Engineering an antibody Fv against human PPT2

The target is human lysosomal thioesterase PPT2.

Target sequence: SYKPVIVVHGLFDSSYSFRHLLEYINETHPGTVVTVLDLFDGRESLRPLWEQVQGFREAVVPIMAKAPQGVHLICYSQGGLVCRALLSVMDDHNVDSFISLSSPQMGQYGDTDYLKWLFPTSMRSNLYRICYSPWGQEFSICNYWHDPHHDDLYLNASSFLALINGERDHPNATVWRKNFLRVGHLVLIGGPDDGVITPWQSSFFGFYDANETVLEMEEQLVYLRDSFGLKTLLARGAIVRCPMAGISHTAWHSNRTLYETCIEPWLS

Starting Fv, with VH and VL each numbered sequentially: VH: QVQLVQSGAEVKKPGSSVKVSCKASGGTFSDYAISWVRQAPGQGLEYLGYIIPIFGTANYNEKFKGRVTITADKSTSTAYMELSSLRSEDTAVYYCARTQYDILTGYSDHDYWGQGTMVTVSS VL: DVVMTQSPLSLPVTLGQPASISCRSSQSLVYRDGNTFLNWFQQRPGQSPRRLIYKVSNRDSGVPDRFSGSGSGTDFTLKISRVEAEDVGVYYCMQGTHSPYTFGQGTKLEIK

Computed backbone of the complex, before any changes:
Amino acid sequence: SYKPVIVVHGLFDSSYSFRHLLEYINETHPGTVVTVLDLFDGRESLRPLWEQVQGFREAVVPIMAKAPQGVHLICYSQGGLVCRALLSVMDDHNVDSFISLSSPQMGQYGDTDYLKWLFPTSMRSNLYRICYSPWGQEFSICNYWHDPHHDDLYLNASSFLALINGERDHPNATVWRKNFLRVGHLVLIGGPDDGVITPWQSSFFGFYDANETVLEMEEQLVYLRDSFGLKTLLARGAIVRCPMAGISHTAWHSNRTLYETCIEPWLS
Amino acid sequence: QVQLVQSGAEVKKPGSSVKVSCKASGGTFSDYAISWVRQAPGQGLEYLGYIIPIFGTANYNEKFKGRVTITADKSTSTAYMELSSLRSEDTAVYYCARTQYDILTGYSDHDYWGQGTMVTVSS
Amino acid sequence: DVVMTQSPLSLPVTLGQPASISCRSSQSLVYRDGNTFLNWFQQRPGQSPRRLIYKVSNRDSGVPDRFSGSGSGTDFTLKISRVEAEDVGVYYCMQGTHSPYTFGQGTKLEIK
């Protein structure tokens, strides 16, 4: 039988968004128990990410306990950051495949089509002023906002991303790295036509330098220093990169070709 | 410069609701926090919550959980505070304020407060 | 909630003399970025509050240099080096580090 699958949604999202993904899993892996966590839905997804991590931790414990053989995580968009932090703080997780579905793993710096409802045109150059304050850090978007032109402020003010990336010293960093390294596979999914994740290479742990030139994962200090285990996982053959063009941000969980190519092989 | 103008005084009965407006002019509205603070007659200041209009959601003082709603309308540069299930102890002057600063730019802007809105709750 | 305790609650002062107001928090006000969001406000009779000091010791624009703030962690002080008649009012400390943000009880400054 197949390992259970836990699905974690993104910003302004709900469990209904994953109905097609559930259909694909049922067709290719019949009998798989799939749980789409119904926490922090809609506007609740703006709650601080550490609060979300704690809530999702409480929800996944009983599921993992019932499945000693292991589970898989499929984590979409903002949910991929929640899941990565979850894997760092849980010393007893039994996750085999962590599938990161177009998640801003190295942060977000961009005007986006759906974020334009929230952020008027030209806001990305100014958003650092509120995000790198205690008031802004009470909102999830600011927990992973990464302004490459104010990197010193990001490093000092980020309450979440700079910590889980090991970009700022933290007493738990060694333990978090140990816990994250217990994952069997890290499956990175994303693509250039996403339209929301900016740069789209953030889904693959790439990000802008100060000139807005994208540096790939292997050029990032967090990789080179192996701050949270990326270099170790790559050397172990545990990182799978699955880029796919032509998929918009809201379509990752409803594209059959993407599922068959990038997700299905990892749902053992 | 930034100016915050609040709606007028209100007299309300216990159990009803009140909605106070705070219109901002001058400066940028959507990316600064708007706070709500009240002061009962002869008493000190009490924080209700704040909103950052660009996010469209608010952070509340738990004391008022379930009774206070803070919202913003970016198109009119107006913030709102609604307090429901009114009690006599809710009689107070309600202020909106921009009391936060941009820690990154270091500019020496000062805080801006509305003129206050007296809400009286009596039977 | 973080409790902010001011001392004294009433402060009669002779014109031209110094005044000092203490504020103590029930927990550290050092935010995770290293900043301490402890503010001081003045409320003159019949007026809205006005910020005097932000982040412990930084004077707001237009605040006279006779006002100074100091302190760290849980213990903070507002000092007025020479009290003037226009300084009459109530002074509040306020913490902006922990949600919900909270004020001290207030200290009423009067000229005796």

All structures and binding outcomes here are computed predictions, untested by experiment.

1. The verdict on VH Q100L, VH D102W and VL G96M is greatly reduced predicted binding. In the starting design, Gln100 in CDR-H3 rests against target Trp135. VH Asp102 only grazes target Arg129, and Gly96 in CDR-L3 lies at the fringe of target Pro134 and Trp135. The variant cannot be placed reliably on the target, so its contacts are unknown. The added hydrophobic bulk may crowd this region, but no single edit can be blamed. The starting design remains the running best.

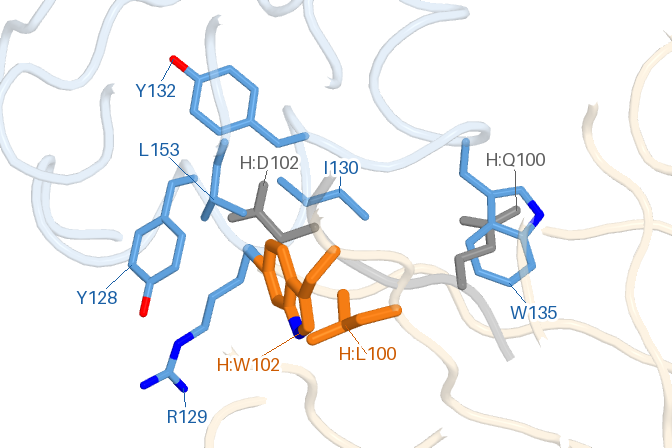
VH D102W and Q100L near target Arg129, Tyr132 and Trp135, with the old binder laid onto the new pose, old side chains in gray, new ones in orange and target residues in blue. In every panel, a dashed line is a polar contact in that particular model; the text follows the consensus of the predictions, so the two can differ.

2. For VH S108Y, VL Y31W and VL Y101R, the call is far better predicted binding. In CDR-L1, Tyr31 touched only target Pro134, whereas the larger Trp31 spreads over Tyr132, Ser133, Pro134, Gln137 and Ala157. In CDR-L3, Arg101 gives up the tyrosine's hydrogen bond to target Trp135 but still lies against that ring, and its positive charge forms a salt bridge with target Glu138. VH Tyr50 also gains a hydrogen bond to that glutamate. Position 108 in CDR-H3 makes no stable contact before or after, so the VL edits are the likelier contributors, although neither is isolated. All three edits enter the running best.

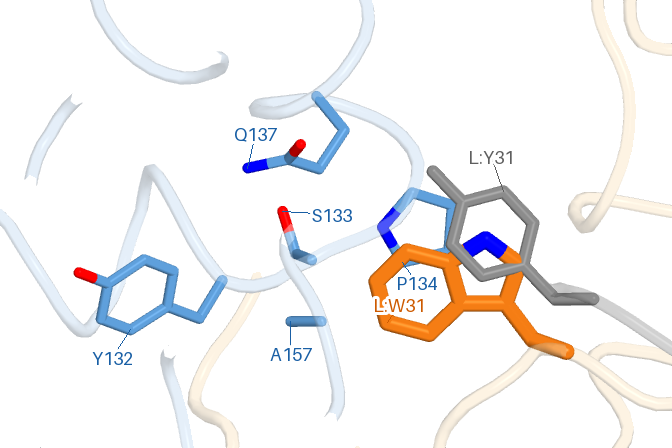
VL Y31W with target Tyr132, Ser133, Pro134, Gln137 and Ala157.

3. Bearing the VL W31V edit, the binder is predicted to bind the target much less strongly. The tryptophan covered the target surface around Pro134, and with valine there is no dependable model of the complex. Valine is hydrophobic but short and branched, which suggests that this site needs the reach and flat face of an aromatic ring. The running best keeps VL Trp31.

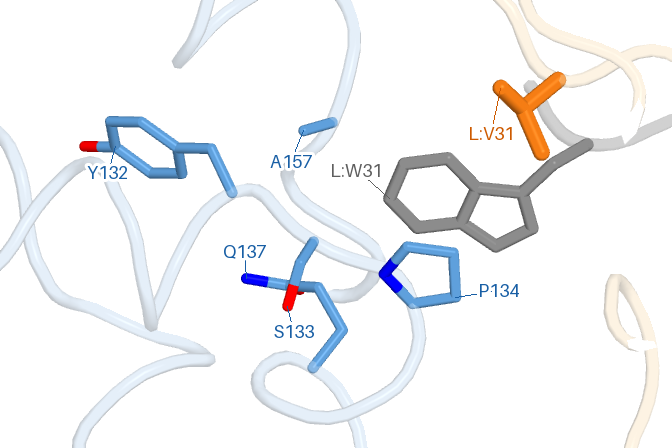
VL W31V with target Tyr132, Ser133, Pro134, Gln137 and Ala157.

4. The verdict on VH Y101F and VL F37Y is essentially unchanged predicted binding. In CDR-H3, the ring at 101 loses its hydroxyl and trades target Ser133 for Ile130 while staying on Trp135. In CDR-L1, the ring at 37 gains a hydroxyl and keeps target Pro134 but leaves Trp135. The edits may each be neutral or may offset one another. Neither is carried forward.

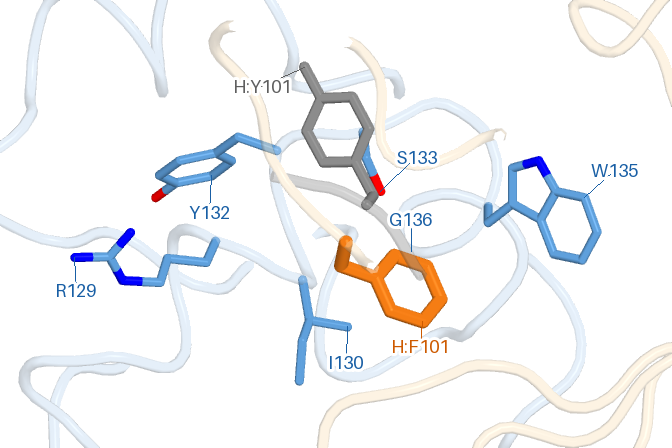
VH Y101F with target Arg129, Ile130, Ser133 and Trp135.

5. For VH T57A, VH T99V and VL S99W, the call is better predicted binding. In CDR-H2, the smaller Ala57 retains target Phe139 but loses Leu46. In CDR-H3, Val99 meets target Trp135 as threonine did, with a methyl in place of the hydroxyl, which may suit the aromatic neighbor. In CDR-L3, Trp99 lies against target Glu138, which serine scarcely reached. Elsewhere, framework VH Tyr47 gains contact with target Trp135 and VH Asn59 hydrogen-bonds to target Arg47, while VH Tyr101 leaves Trp135 and VH Asp102 loses a salt bridge to target Arg129. The credit cannot be divided, and all three edits join the running best.

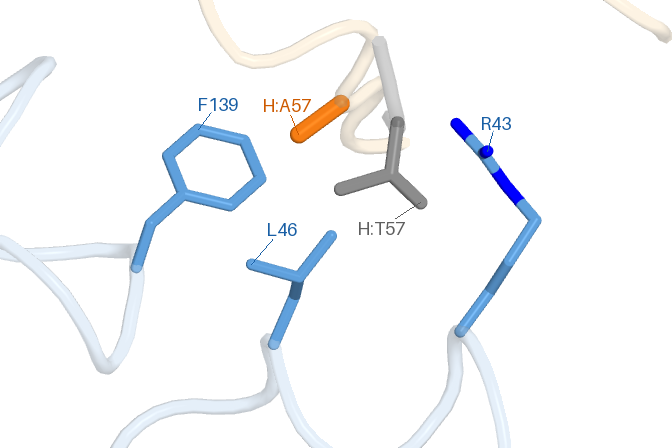
VH T57A with target Arg43, Leu46 and Phe139.

6. Bearing VH Q100D, T105Y and Y107S, the binder is expected to bind with about the same strength. None of these CDR-H3 positions holds a lasting contact with the target in either the running best or the variant. That probably explains why changes in both charge and size are tolerated. The running best stays as it is.

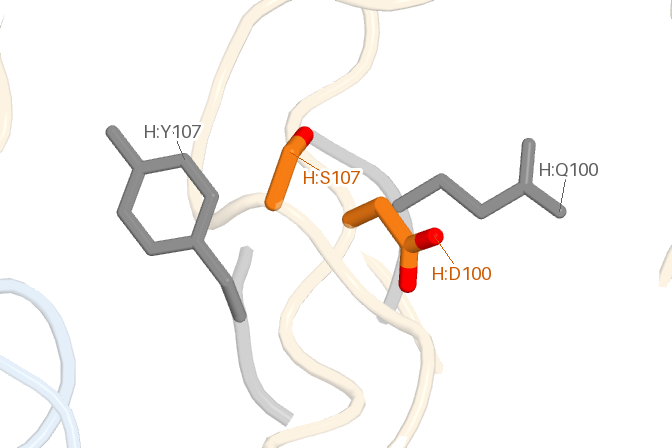
VH Y107S and Q100D, with no target residue near enough to be drawn.

7. The verdict on VH Y50M, VH V99L and VL W31G is sharply reduced predicted binding. In CDR-H2, Met50 still touches target Trp135 and Phe139, but it lacks the hydroxyl with which tyrosine hydrogen-bonded to Glu138 and the Trp135 backbone. VH Leu99 only brushes target Trp135, where valine sat closely. VL Gly31 has no side chain and abandons the patch around target Pro134. Variant 3 suggests that losing this tryptophan could be enough to explain the drop, though the VH edits may add to it. None is kept.

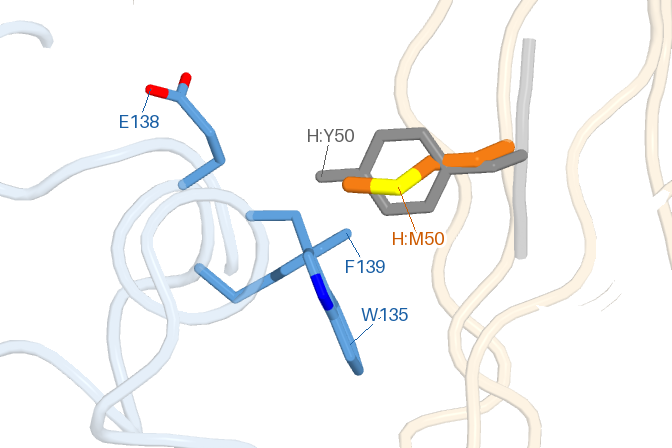
VH Y50M with target Trp135, Glu138 and Phe139.

8. For VH D31S, T105Y and H110M, the call is worse predicted binding. Position 31 in CDR-H1 has no consistent target contact with either side chain, and Tyr105 in CDR-H3 only skims target Arg129. His110, also in CDR-H3, lay against target Trp135, a contact that methionine does not maintain. Losing this contact between rings is the most plausible cause, although H110M is not tested alone. The running best is unchanged.

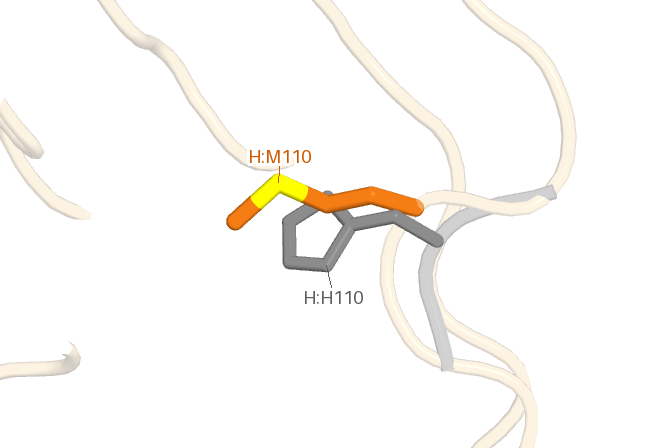
VH H110M, with the old binder laid onto the new pose and no target residue close enough to be drawn.

9. Bearing VL F37Y alone, the binder has essentially the same predicted affinity. Phenylalanine and tyrosine at this CDR-L1 position both rest on target Pro134. The shared ring appears to supply the contact, and the added hydroxyl finds no hydrogen-bonding partner on the target. The running best keeps VL Phe37.

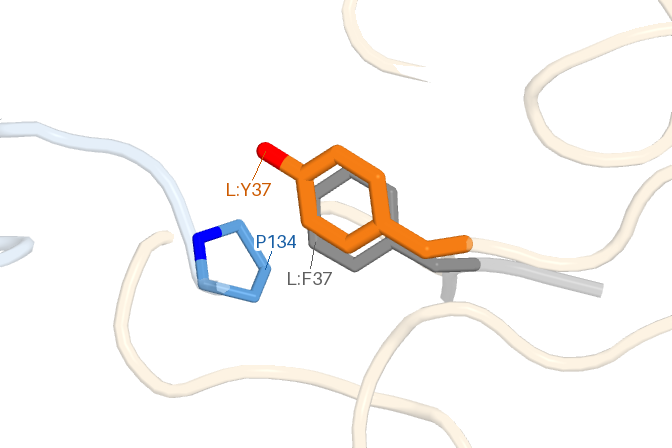
VL F37Y with target Pro134.

10. The verdict on VH Y101F alone is improved predicted binding. In the running best, this CDR-H3 tyrosine lies against target Arg129. Phenylalanine instead settles among target Ile130, Ser133 and Trp135, and nearby VH Ile103 gains target Tyr128. Removing the hydroxyl plausibly lets the ring occupy a largely nonpolar site. The same edit brought no gain in variant 4, but there it came with VL F37Y, and the tyrosine already touched Trp135. Its value may therefore depend on the surrounding residues, since here it restores a contact lost in variant 5. The edit enters the running best.

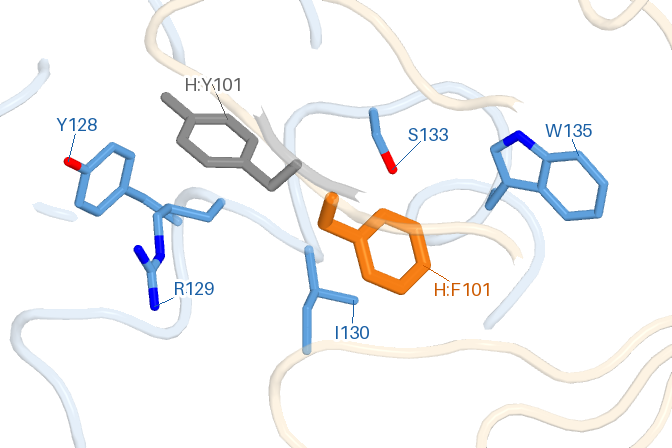
VH Y101F with target Tyr128, Arg129, Ile130, Ser133 and Trp135.

11. For VH D31S, VH I103E and VL F37Y, the call is no real difference in predicted binding. In CDR-H3, Glu103 keeps isoleucine's contacts with target Tyr128 and Leu153, presumably through its methylene groups. It loses target Arg129 and forms no salt bridge there, despite the opposite charges. VH Ser31 stays off the target, and VL Tyr37 stays on target Pro134. The edits are not retained.

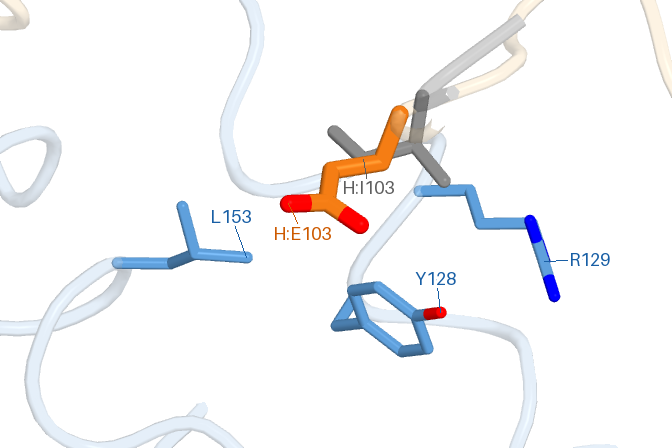
VH I103E with target Tyr128, Arg129 and Leu153.

12. Bearing VH I54W, VH N59K and VL G96L, the binder is predicted to bind far less strongly. In CDR-H2, Trp54 extends from target Phe119, which isoleucine touched, to Leu115, Met123 and Leu127. Lys59 in the same loop exchanges a hydrogen bond to target Arg47 for contact with Glu138. VL Leu96, like glycine, hardly reaches target Pro134 and Trp135. The Fv shifts on the target, taking VH Tyr50 off the Trp135 side chain and VH Phe55 off Leu127 and Ile130. Added bulk may thus win local contacts at the expense of the overall fit, though the responsible edit is uncertain. The running best stands.

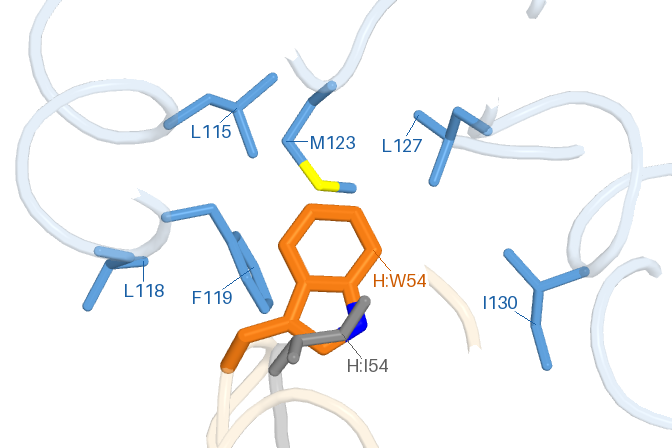
VH I54W with target Leu115, Leu118, Phe119, Met123, Leu127 and Ile130.

13. The verdict on VL F37Y, now made alone in a design carrying VH Phe101, is about the same predicted binding. Either ring again contacts target Pro134. Some VH contacts rearrange, including those of Ile54 and Phe55, without a net effect. As in variant 9, the hydroxyl seems tolerated but unneeded, and the edit is not kept.

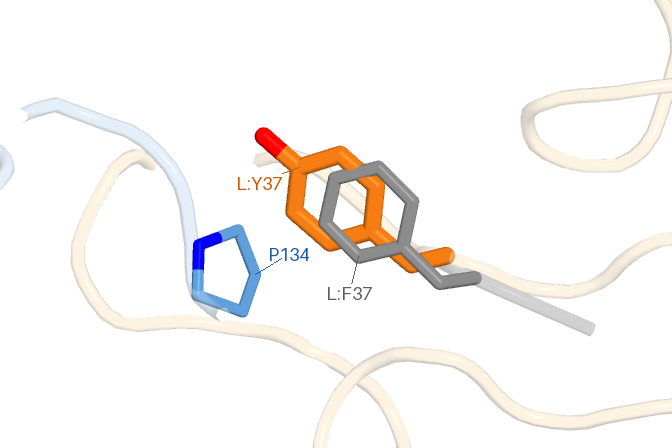
VL F37Y beside target Pro134.

14. For VH D31S, L104Y and T105Y, the call is no appreciable difference in predicted binding. In CDR-H3, Leu104 and Thr105 had no stable target contact, whereas both tyrosines hydrogen-bond to target Asp152 and lie against Leu153. VH Ser31 just reaches target Ile130. The contacts do not explain why these additions bring no gain. Because D31S and T105Y are tolerated together here, H110M looks more likely to have caused the decline in variant 8. The running best is unchanged.

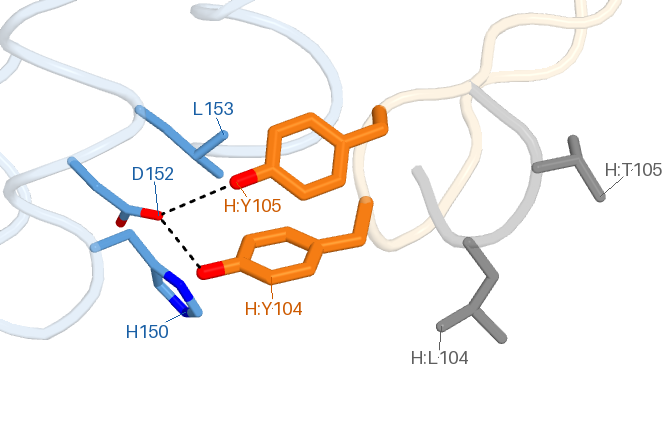
VH L104Y and T105Y with target His150, Asp152 and Leu153.

The best design overall is variant 10, which has a confidently modelled interface and far better predicted binding than the start. It carries VH T57A, T99V, Y101F and S108Y, together with VL Y31W, S99W and Y101R.

Final sequence: VH: QVQLVQSGAEVKKPGSSVKVSCKASGGTFSDYAISWVRQAPGQGLEYLGYIIPIFGAANYNEKFKGRVTITADKSTSTAYMELSSLRSEDTAVYYCARVQFDILTGYYDHDYWGQGTMVTVSS VL: DVVMTQSPLSLPVTLGQPASISCRSSQSLVWRDGNTFLNWFQQRPGQSPRRLIYKVSNRDSGVPDRFSGSGSGTDFTLKISRVEAEDVGVYYCMQGTHWPRTFGQGTKLEIK

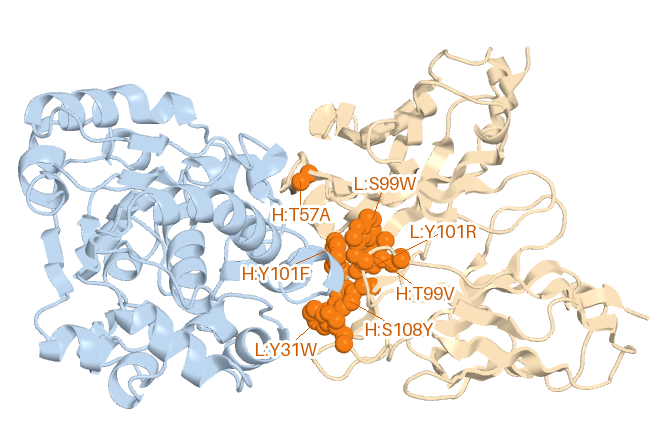
The whole final complex, with the target in pale blue, the binder in pale orange and the side chains that differ from the start as orange spheres.

The predictions favor a binder that surrounds target Trp135 with rings and compact nonpolar side chains. VH Tyr47, Tyr50, Val99, Phe101 and His110 do this in the best design, joined by VH Tyr108, which made no stable contact when introduced. Hydroxyls appear useful where they have partners: VH Tyr50 bonds to target Glu138 and the Trp135 backbone, whereas VH position 101 does better with phenylalanine in this setting.

On VL, the clearest preference is for a broad aromatic residue at 31, where tryptophan covers the surface around target Pro134. Target Glu138 is met by the positive charge of VL Arg101 and the ring of VL Trp99, although each arrived with other edits. VL position 37 accepts phenylalanine or tyrosine. In CDR-H2, Ile52 and Phe55 supply hydrophobic cover for target Ile130 and Phe139, while the Gly56 backbone and Asn59 hydrogen-bond to target Arg43 and Arg47, respectively.

The predictions disfavor a small residue at VL 31. With less certainty, because the edits came in groups, they also disfavor methionine at VH 50 or 110, tryptophan at VH 54 or 102, and a bulky replacement for VL Gly96. Extra contacts from VH 104 and 105 bring no predicted benefit, so the priority is to preserve the fit around target Pro134, Trp135, Glu138 and Phe139.